# Point mutations in a helical minibinder against an ArsR-type protein

The starting design is a 65-residue minibinder that lays two helices against a largely helical surface of its target, an HTH arsR-type domain-containing protein from Bacillota.

Target sequence: MNESFKALADPTRRQILRLLREKDRTAGEIADYFNMSKPSISHHLNALKHAGLVQDERQGQFILYSLDTTVLEEVLGWFLEFTGTGKERETHGRTESKPKPVKDTHKEVD

Starting design: SNSERIDAKMDAFFDATGGYFKRIDDLERNGGSEEQIMAVMDEFRDFFRANLDDLKEMLELLKAQ

This is the structural model for those sequences.
Amino acid sequence: MNESFKALADPTRRQILRLLREKDRTAGEIADYFNMSKPSISHHLNALKHAGLVQDERQGQFILYSLDTTVLEEVLGWFLEFTGTGKERETHGRTESKPKPVKDTHKEVD
Amino acid sequence: SNSERIDAKMDAFFDATGGYFKRIDDLERNGGSEEQIMAVMDEFRDFFRANLDDLKEMLELLKAQ
């Protein structure tokens, strides 16, 4: 979940997602649009893939990237639950579970 | 167009969200107090509540495909 937000905070990656909303594209097609090298675009696409926001599919010698809206819907749904905590609550269940921060003595890895 | 308007709203939303996450991450890494982190979290929550209609609109667009 945190990886999805960090991936979406980059404006270049959001523009890549908008291109993929129109049609599936190769890394070369995306690189041409941004006037960037293929390795630079591939770095962004890898970040998007690891965040679950795009998928790749091999078609012969090409890798075709496509948008995955499922994760984006889950992210936005989570935000709506986060902001709606006072509306859908029963009067009794209010002190139940809450997000727990990771408690480490040094640094966290996730 | 409607698509451009929604794209602009998404940009503003995720830019602000990224800013809040970065502030919290920096505070955690630099030994910020719990009070400082909670204050940023409260600002973040207030931001979401102020933009709730825009969030619902973005979700409807995704569902319509």
């Amino acid at each position: 979940m945190n990886e999805s937000f960090k991936a979406l905070a980059d404006p270049t990656r959001r523009q890549i997602l908008r291109l993929l909303r129109e049609k599936d594209r190769t890394a070369g097609e995306i690189a041409d649009y941004f006037n960037m090298s293929k390795p630079s675009i591939s770095h962004h696409l890898n970040a998007l893939k690891h965040a679950g926001l795009v998928q790749d599919e091999r078609q012969g010698q090409f890798i075709l990237y496509s948008l995955d809206t499922t994760v984006l819907e889950e992210v936005l749904g989570w935000f709506l639950e986060f902001t709606g905590t006072g509306k859908e609550r029963e009067t009794h269940g209010r002190t139940e579970s809450k997000p727990k921060p990771v408690k480490d003595t040094h640094k966290e890895v996730d | 167009s409607n698509s451009e308007r929604i794209d602009a709203k998404m940009d503003a939303f995720f830019d602000a969200t990224g800013g809040y996450f970065k502030r919290i991450d920096d505070l955690e890494r630099n030994g910020g107090s719990e009070e400082q982190i909670m204050a940023v979290m409260d600002e973040f929550r207030d931001f979401f509540r102020a933009n709730l209609d825009d969030l619902k609109e973005m979700l409807e667009l995704l569902k319509a495909q």

On binder helix 1, D7 forms a salt bridge with target R21, D11 with R14 and R18, and D15 with R14. The same helix sets F13, F14, T17 and F21 against a patch that includes target F5, L8 and F79. On helix 2, F44, R45 and F48 cover target F79 and F82, while L52, L55, L59 and L62 follow the stretch from target L80 back to L72.

All complexes here are computer models, and the binding outcomes drawn from them are predicted rather than measured. Each design adds one mutation to the reference, the best design so far, which is initially the starting sequence. Mutations always refer to the binder.

## Design 1: G18M

G18M, in helix 1, scores about level with the reference. The glycine only grazes target A9, whereas methionine rests against both A9 and F5. The binder also shifts on the target, so the added packing may be offset by small changes elsewhere. The starting design remains the reference.

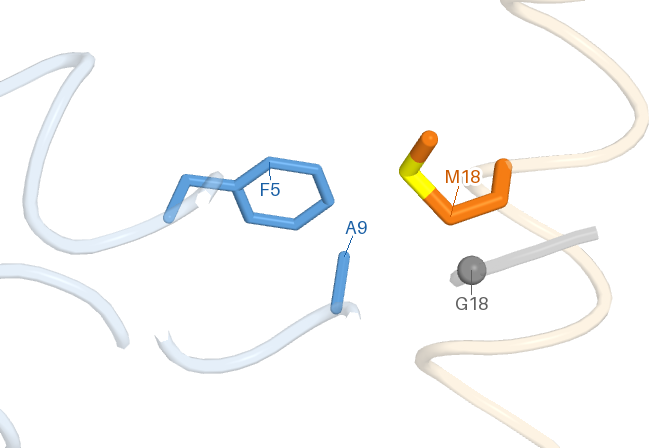
G18M beside target F5 and A9, with the old side chain in gray, the new one in orange and target residues in blue. In every panel, a dashed line is a polar contact in that particular model; a bond that most other predictions lack is treated as absent in the text.

## Design 2: D26E

D26E leaves the score essentially unchanged. Neither acid makes a lasting contact with the target from this helix 1 position, so an extra methylene with the same charge has little to act on. D26 stays.

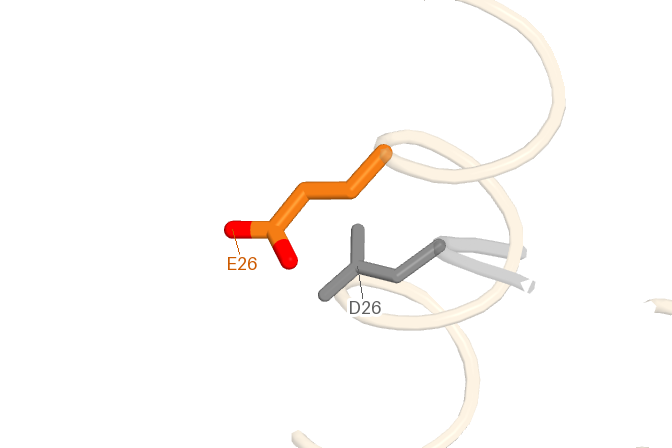
D26E, with no target residue near enough to be drawn.

## Design 3: F44Y

With F44Y in helix 2, the design is neither superior nor inferior by the score. Tyrosine lies against target F79 as phenylalanine does, but the binder moves. Binder F21, R49 and K56 gain contacts with target K6, T83 and L80, respectively, while binder L55 loses L80 and L62 loses L72. These changes may cancel out, and the reference stands.

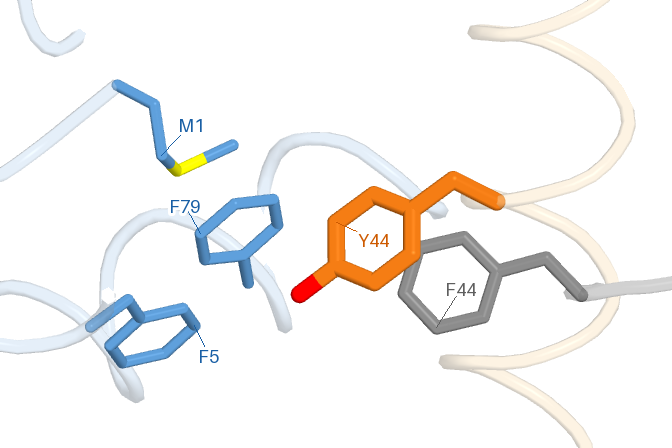
F44Y with target M1, F5 and F79.

## Design 4: F44M

F44M scores above the reference. The side chain at position 44 changes partners, from target F79 to F82. Binder R45 gains a hydrogen bond to the backbone of target F82, binder R49 reaches T83, and binder L62 adds L76. A flexible methionine may let helix 2 settle in a way that neither aromatic ring allows. This design becomes the reference.

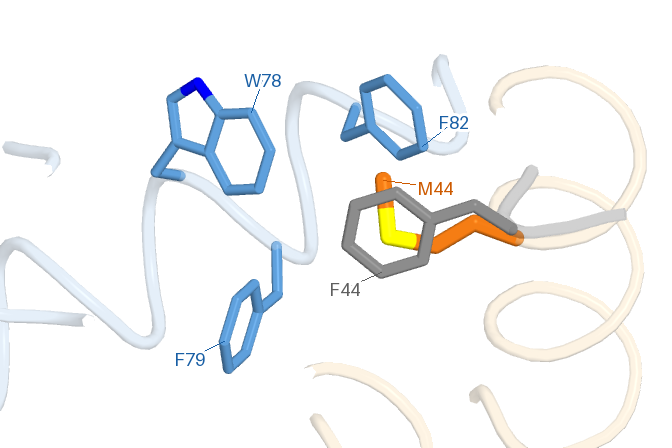
F44M with target W78, F79 and F82.

## Design 5: S3R

S3R, near the start of helix 1, ties approximately with the new reference. Serine hardly reaches target R21. Arginine lies against it, but also brings two positive charges together, and the repulsion plausibly offsets the packing. The mutation is not carried forward.

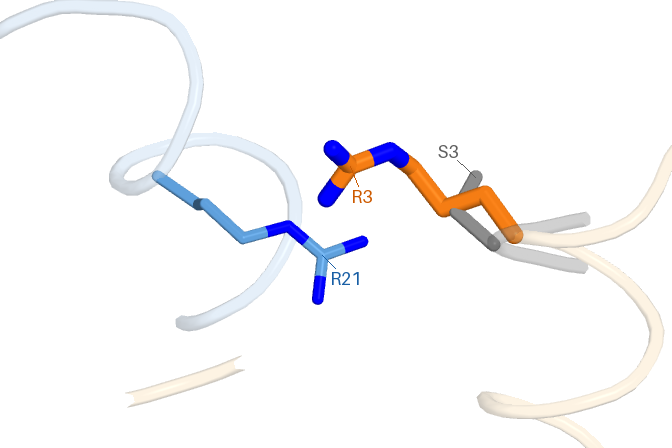
S3R near target R21, with the old binder laid onto the new pose.

## Design 6: D11Y

D11Y is far inferior by the score. In the reference, this helix 1 aspartate forms salt bridges with both target R14 and R18. With tyrosine, the binder cannot be placed reliably, so there are no new contacts to interpret. Loss of the negative charge is a likely cause, though this design alone cannot exclude crowding by the ring. D11 stays.

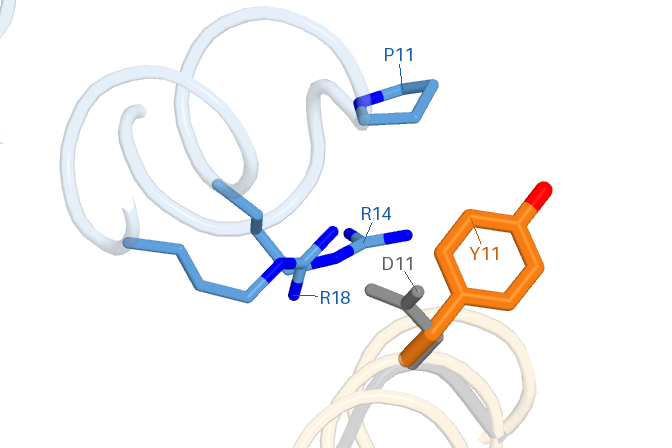
D11Y laid onto the earlier design's pose, with target P11, R14 and R18.

## Design 7: F14V

The score hardly moves with F14V. From helix 1, phenylalanine touches target L8, R14, L72, V75 and F79, while the smaller valine meets F5 and R14. Binder D7 gains a salt bridge and a backbone hydrogen bond with target R18, and binder M10 reaches target L76. These gains may compensate for the missing ring. The reference keeps F14.

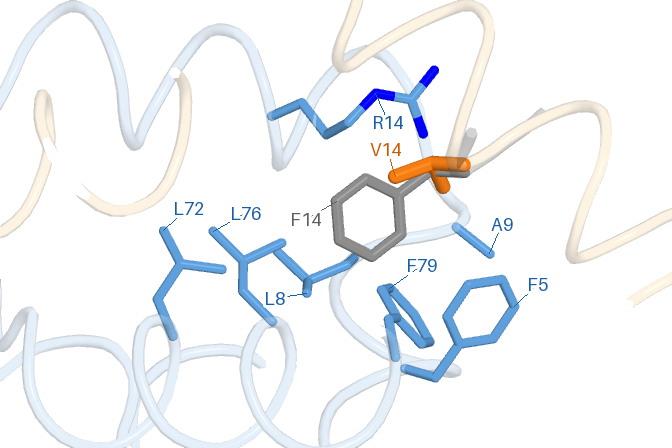
F14V among target F5, L8, A9, R14, L72, L76 and F79.

## Design 8: D7E

D7E, in helix 1, scores below the reference. Aspartate rests on target R18 and pairs with R21. Glutamate lies against both arginines and forms salt bridges with both, while binder Q65 loses its contact with R21.

The contacts look richer and do not readily explain the drop. The longer side chain may cost more to hold in place, or may displace Q65. D7 is retained.

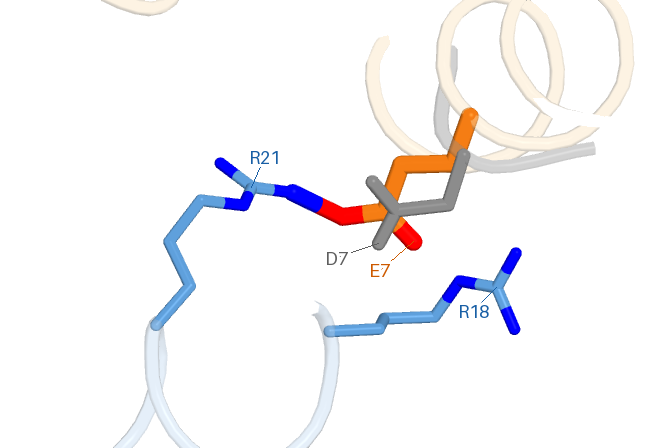
D7E with target R18 and R21.

## Design 9: R45L

R45L makes the design inferior by the score. From helix 2, arginine lies across target F82 and T83 and hydrogen-bonds to the F82 backbone. Leucine, whose side chain cannot donate such a bond, keeps only the packing against F82. Binder M44 also loses target F82 and binder F14 loses F79, although K56 gains target L80. The arginine may help hold this part of the interface in register, and it stays.

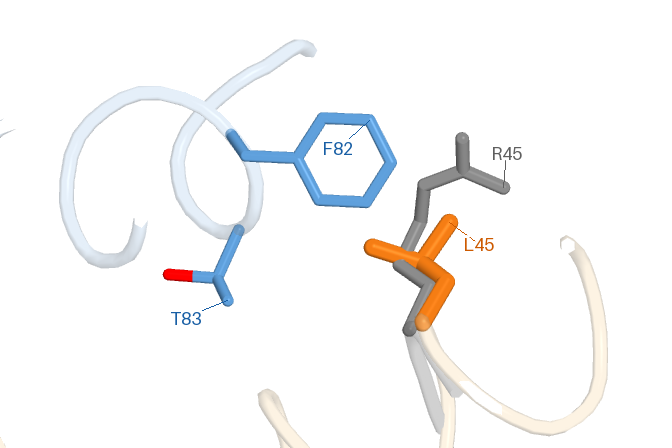
R45L with target F82 and T83, the old binder laid onto the new pose.

## Design 10: D11S

D11S scores far below the reference. The carboxylate that bridges target R14 and R18 is gone, and again the model finds no dependable placement for the binder. Since a small serine fares as poorly as a bulky tyrosine, the lost charge is a better explanation than size. The reference is unchanged.

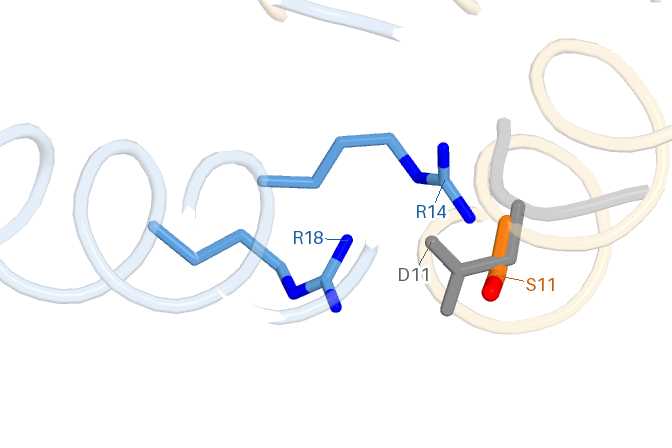
D11S laid onto the earlier design's pose, with target R14 and R18.

## Design 11: F48A

F48A, in helix 2, is far superior by the score. Phenylalanine presses against target F79, F82 and T83, whereas alanine only brushes F79 and T83. The binder repositions: its F21 and M44 now reach target F79, its M58 reaches L76, and its F14 lets go of F79.

The ring, for all its contacts, may be acting as a wedge that keeps other side chains from seating. The reference now carries F44M and F48A.

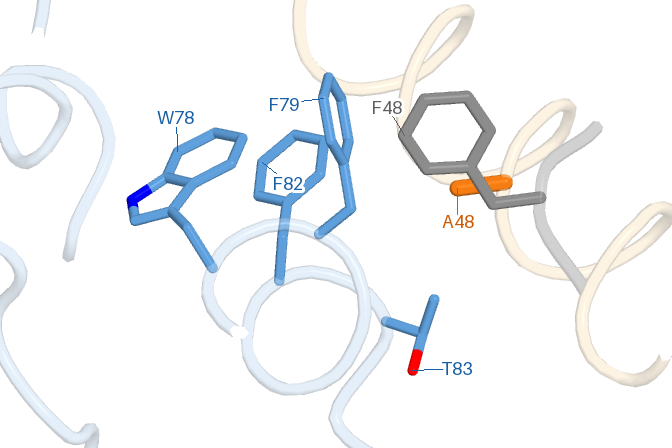
F48A with target W78, F79, F82 and T83.

## Design 12: F21W

F21W scores on a par with this reference. On helix 1, phenylalanine contacts target F5, W78 and F79, and the larger tryptophan keeps only F5 and W78. The extra ring surface brings no evident benefit, so F21 stays.

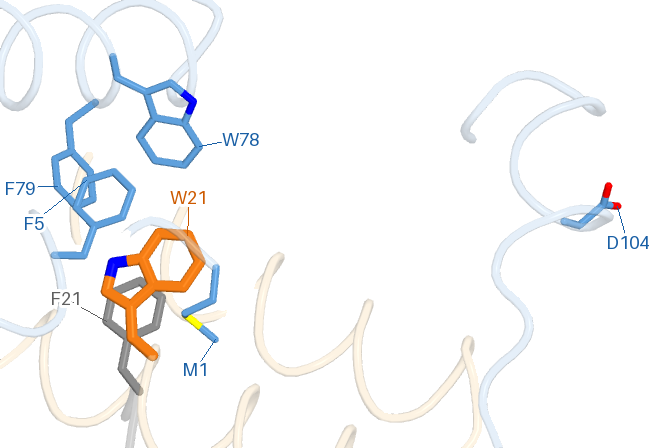
F21W with target M1, F5, W78, F79 and D104.

## Design 13: F21M

F21M makes no appreciable difference to the score. Like tryptophan, methionine holds target F5 and W78 and gives up F79, and here binder L55 gains target L76. Position 21 appears to accept sizeable hydrophobic side chains, aromatic or not. The reference stands.

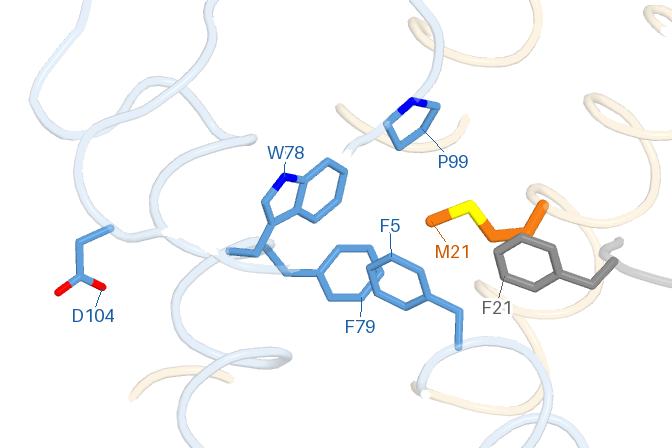
F21M with target F5, W78, F79, P99 and D104.

## Design 14: L62V

Near the end of helix 2, L62V lifts the score above the reference. Leucine touches target L72 and E73. Valine keeps both and adds T69 and L76, and binder L55 also reaches L76. Although valine is generally less favorable in a helix, its compact shape, branched at the beta carbon, may fit this surface more closely. L62V joins F44M and F48A in the reference.

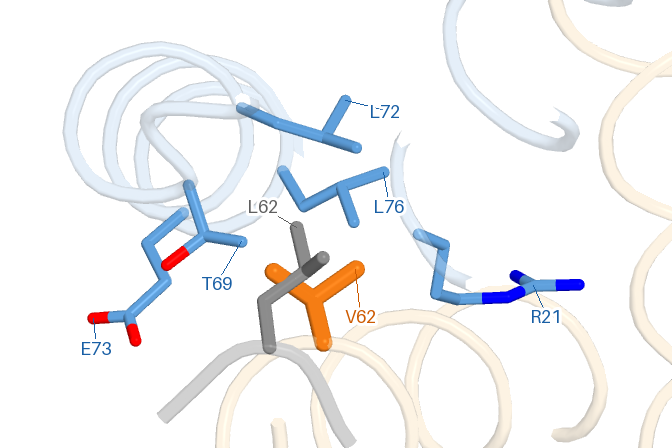
L62V with target R21, T69, L72, E73 and L76.

## Design 15: V62I

By the score, V62I is comparable to the reference. Isoleucine retains target T69, L72 and E73 but not L76. It has the size of leucine and the beta branch of valine, which suggests that shape matters more here than volume or the direct L76 contact. V62 is kept.

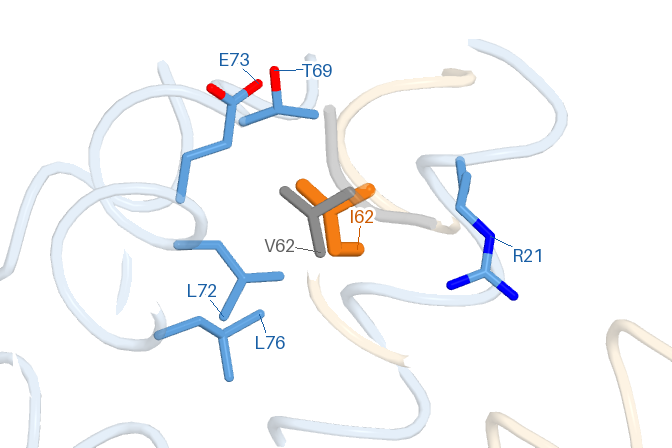
V62I with target R21, T69, L72, E73 and L76.

## Design 16: E34Q

E34Q scores much as the reference does. Neither glutamate nor its neutral amide counterpart engages the target consistently from this helix 2 position. Binder M41 picks up target P99 with no evident benefit, and the mutation is set aside.

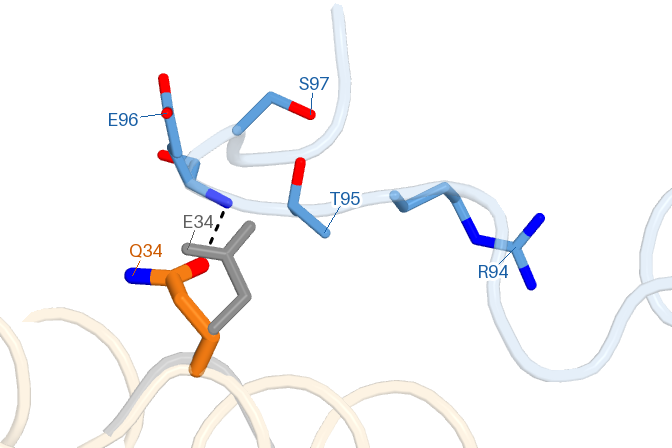
E34Q with target R94, T95, E96 and S97, the old binder laid onto the new pose.

## Design 17: R49K

With R49K, the score holds about steady. Both side chains reach from helix 2 to target T83, but only arginine hydrogen-bonds to its backbone. The binder shifts, and its L52 leaves target T85. Neither lost interaction seems essential. The reference keeps R49.

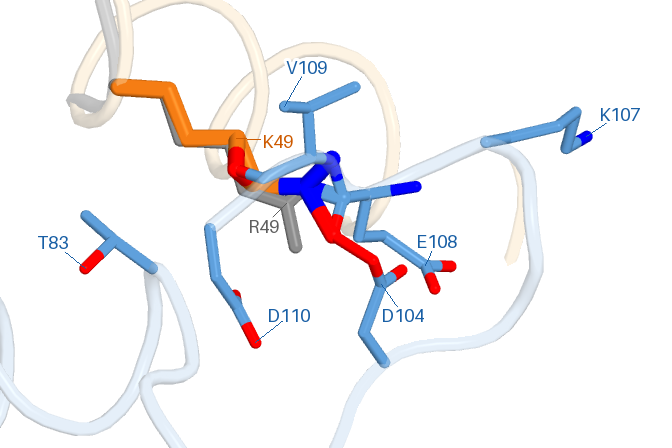
R49K with target T83, D104, K107, E108, V109 and D110, the old binder laid onto the new pose.

## Design 18: F13E

F13E, in helix 1, puts the score far below the reference. Glutamate still lies against target F79, which places a charged side chain where two nonpolar rings meet in the reference. Binder F14 loses target L72, and binder F21 loses W78 and F79. In exchange, binder F14 and T17 gain target F5, and R45 gains T83. The likely costs are stripping water from a carboxylate and disturbing the aromatic cluster. F13 stays.

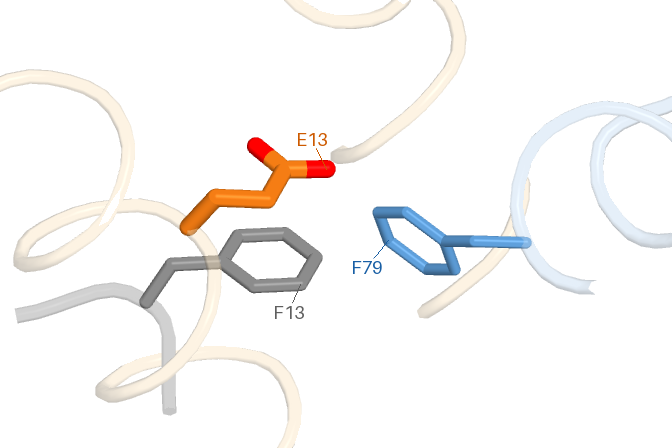
F13E with target F79.

## F44M, F48A and L62V together

The best design of the series is design 14, which carries F44M, F48A and L62V, all in helix 2. It scores far above the starting design, and its interface is predicted with confidence.

Final design: SNSERIDAKMDAFFDATGGYFKRIDDLERNGGSEEQIMAVMDEMRDFARANLDDLKEMLELVKAQ

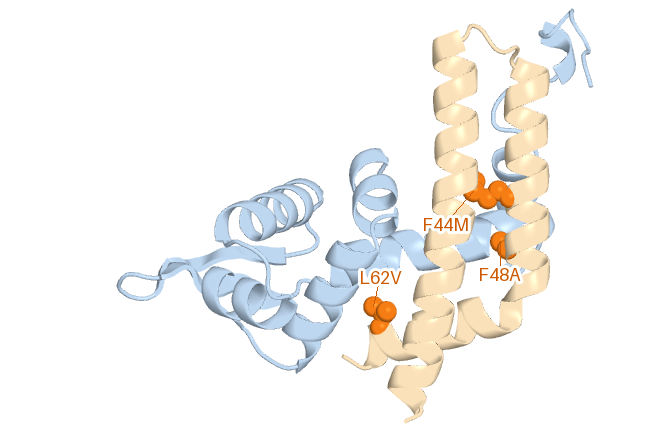
The whole final complex, with the target in pale blue, the binder in pale orange and the side chains changed by F44M, F48A and L62V as orange spheres.

## What this target wants from a binder

The predictions favor acids on helix 1 facing target R14, R18 and R21. Binder D11 is the clearest requirement, since both uncharged replacements leave the binder without a reliable placement. At position 7, aspartate is preferred to glutamate. Binder D15 also pairs with R14, but its importance is untested.

Around target F5, W78, F79 and F82, the models favor nonpolar side chains that fit together: phenylalanine at binder position 13, flexible methionine at 44 and, alongside that methionine, a small alanine at 48. Arginine is preferred to leucine at 45, where it can hydrogen-bond to the target backbone. At the far end of helix 2, beta-branched valine or isoleucine at 62 suits target T69, L72 and E73.

Other binder positions are more permissive, with valine tolerated at 14, tryptophan or methionine at 21, and lysine at 49. Conservative mutations at 26 and 34, which lack stable contacts, change little.

For predicted binding, the things to avoid are removing the charge at 11, placing an acid at 13, lengthening the acid at 7, giving up the hydrogen bond at 45, and keeping bulky rings at 44 and 48. The predictions appear to reward how well both helices sit as a whole more than how many target residues any one side chain touches.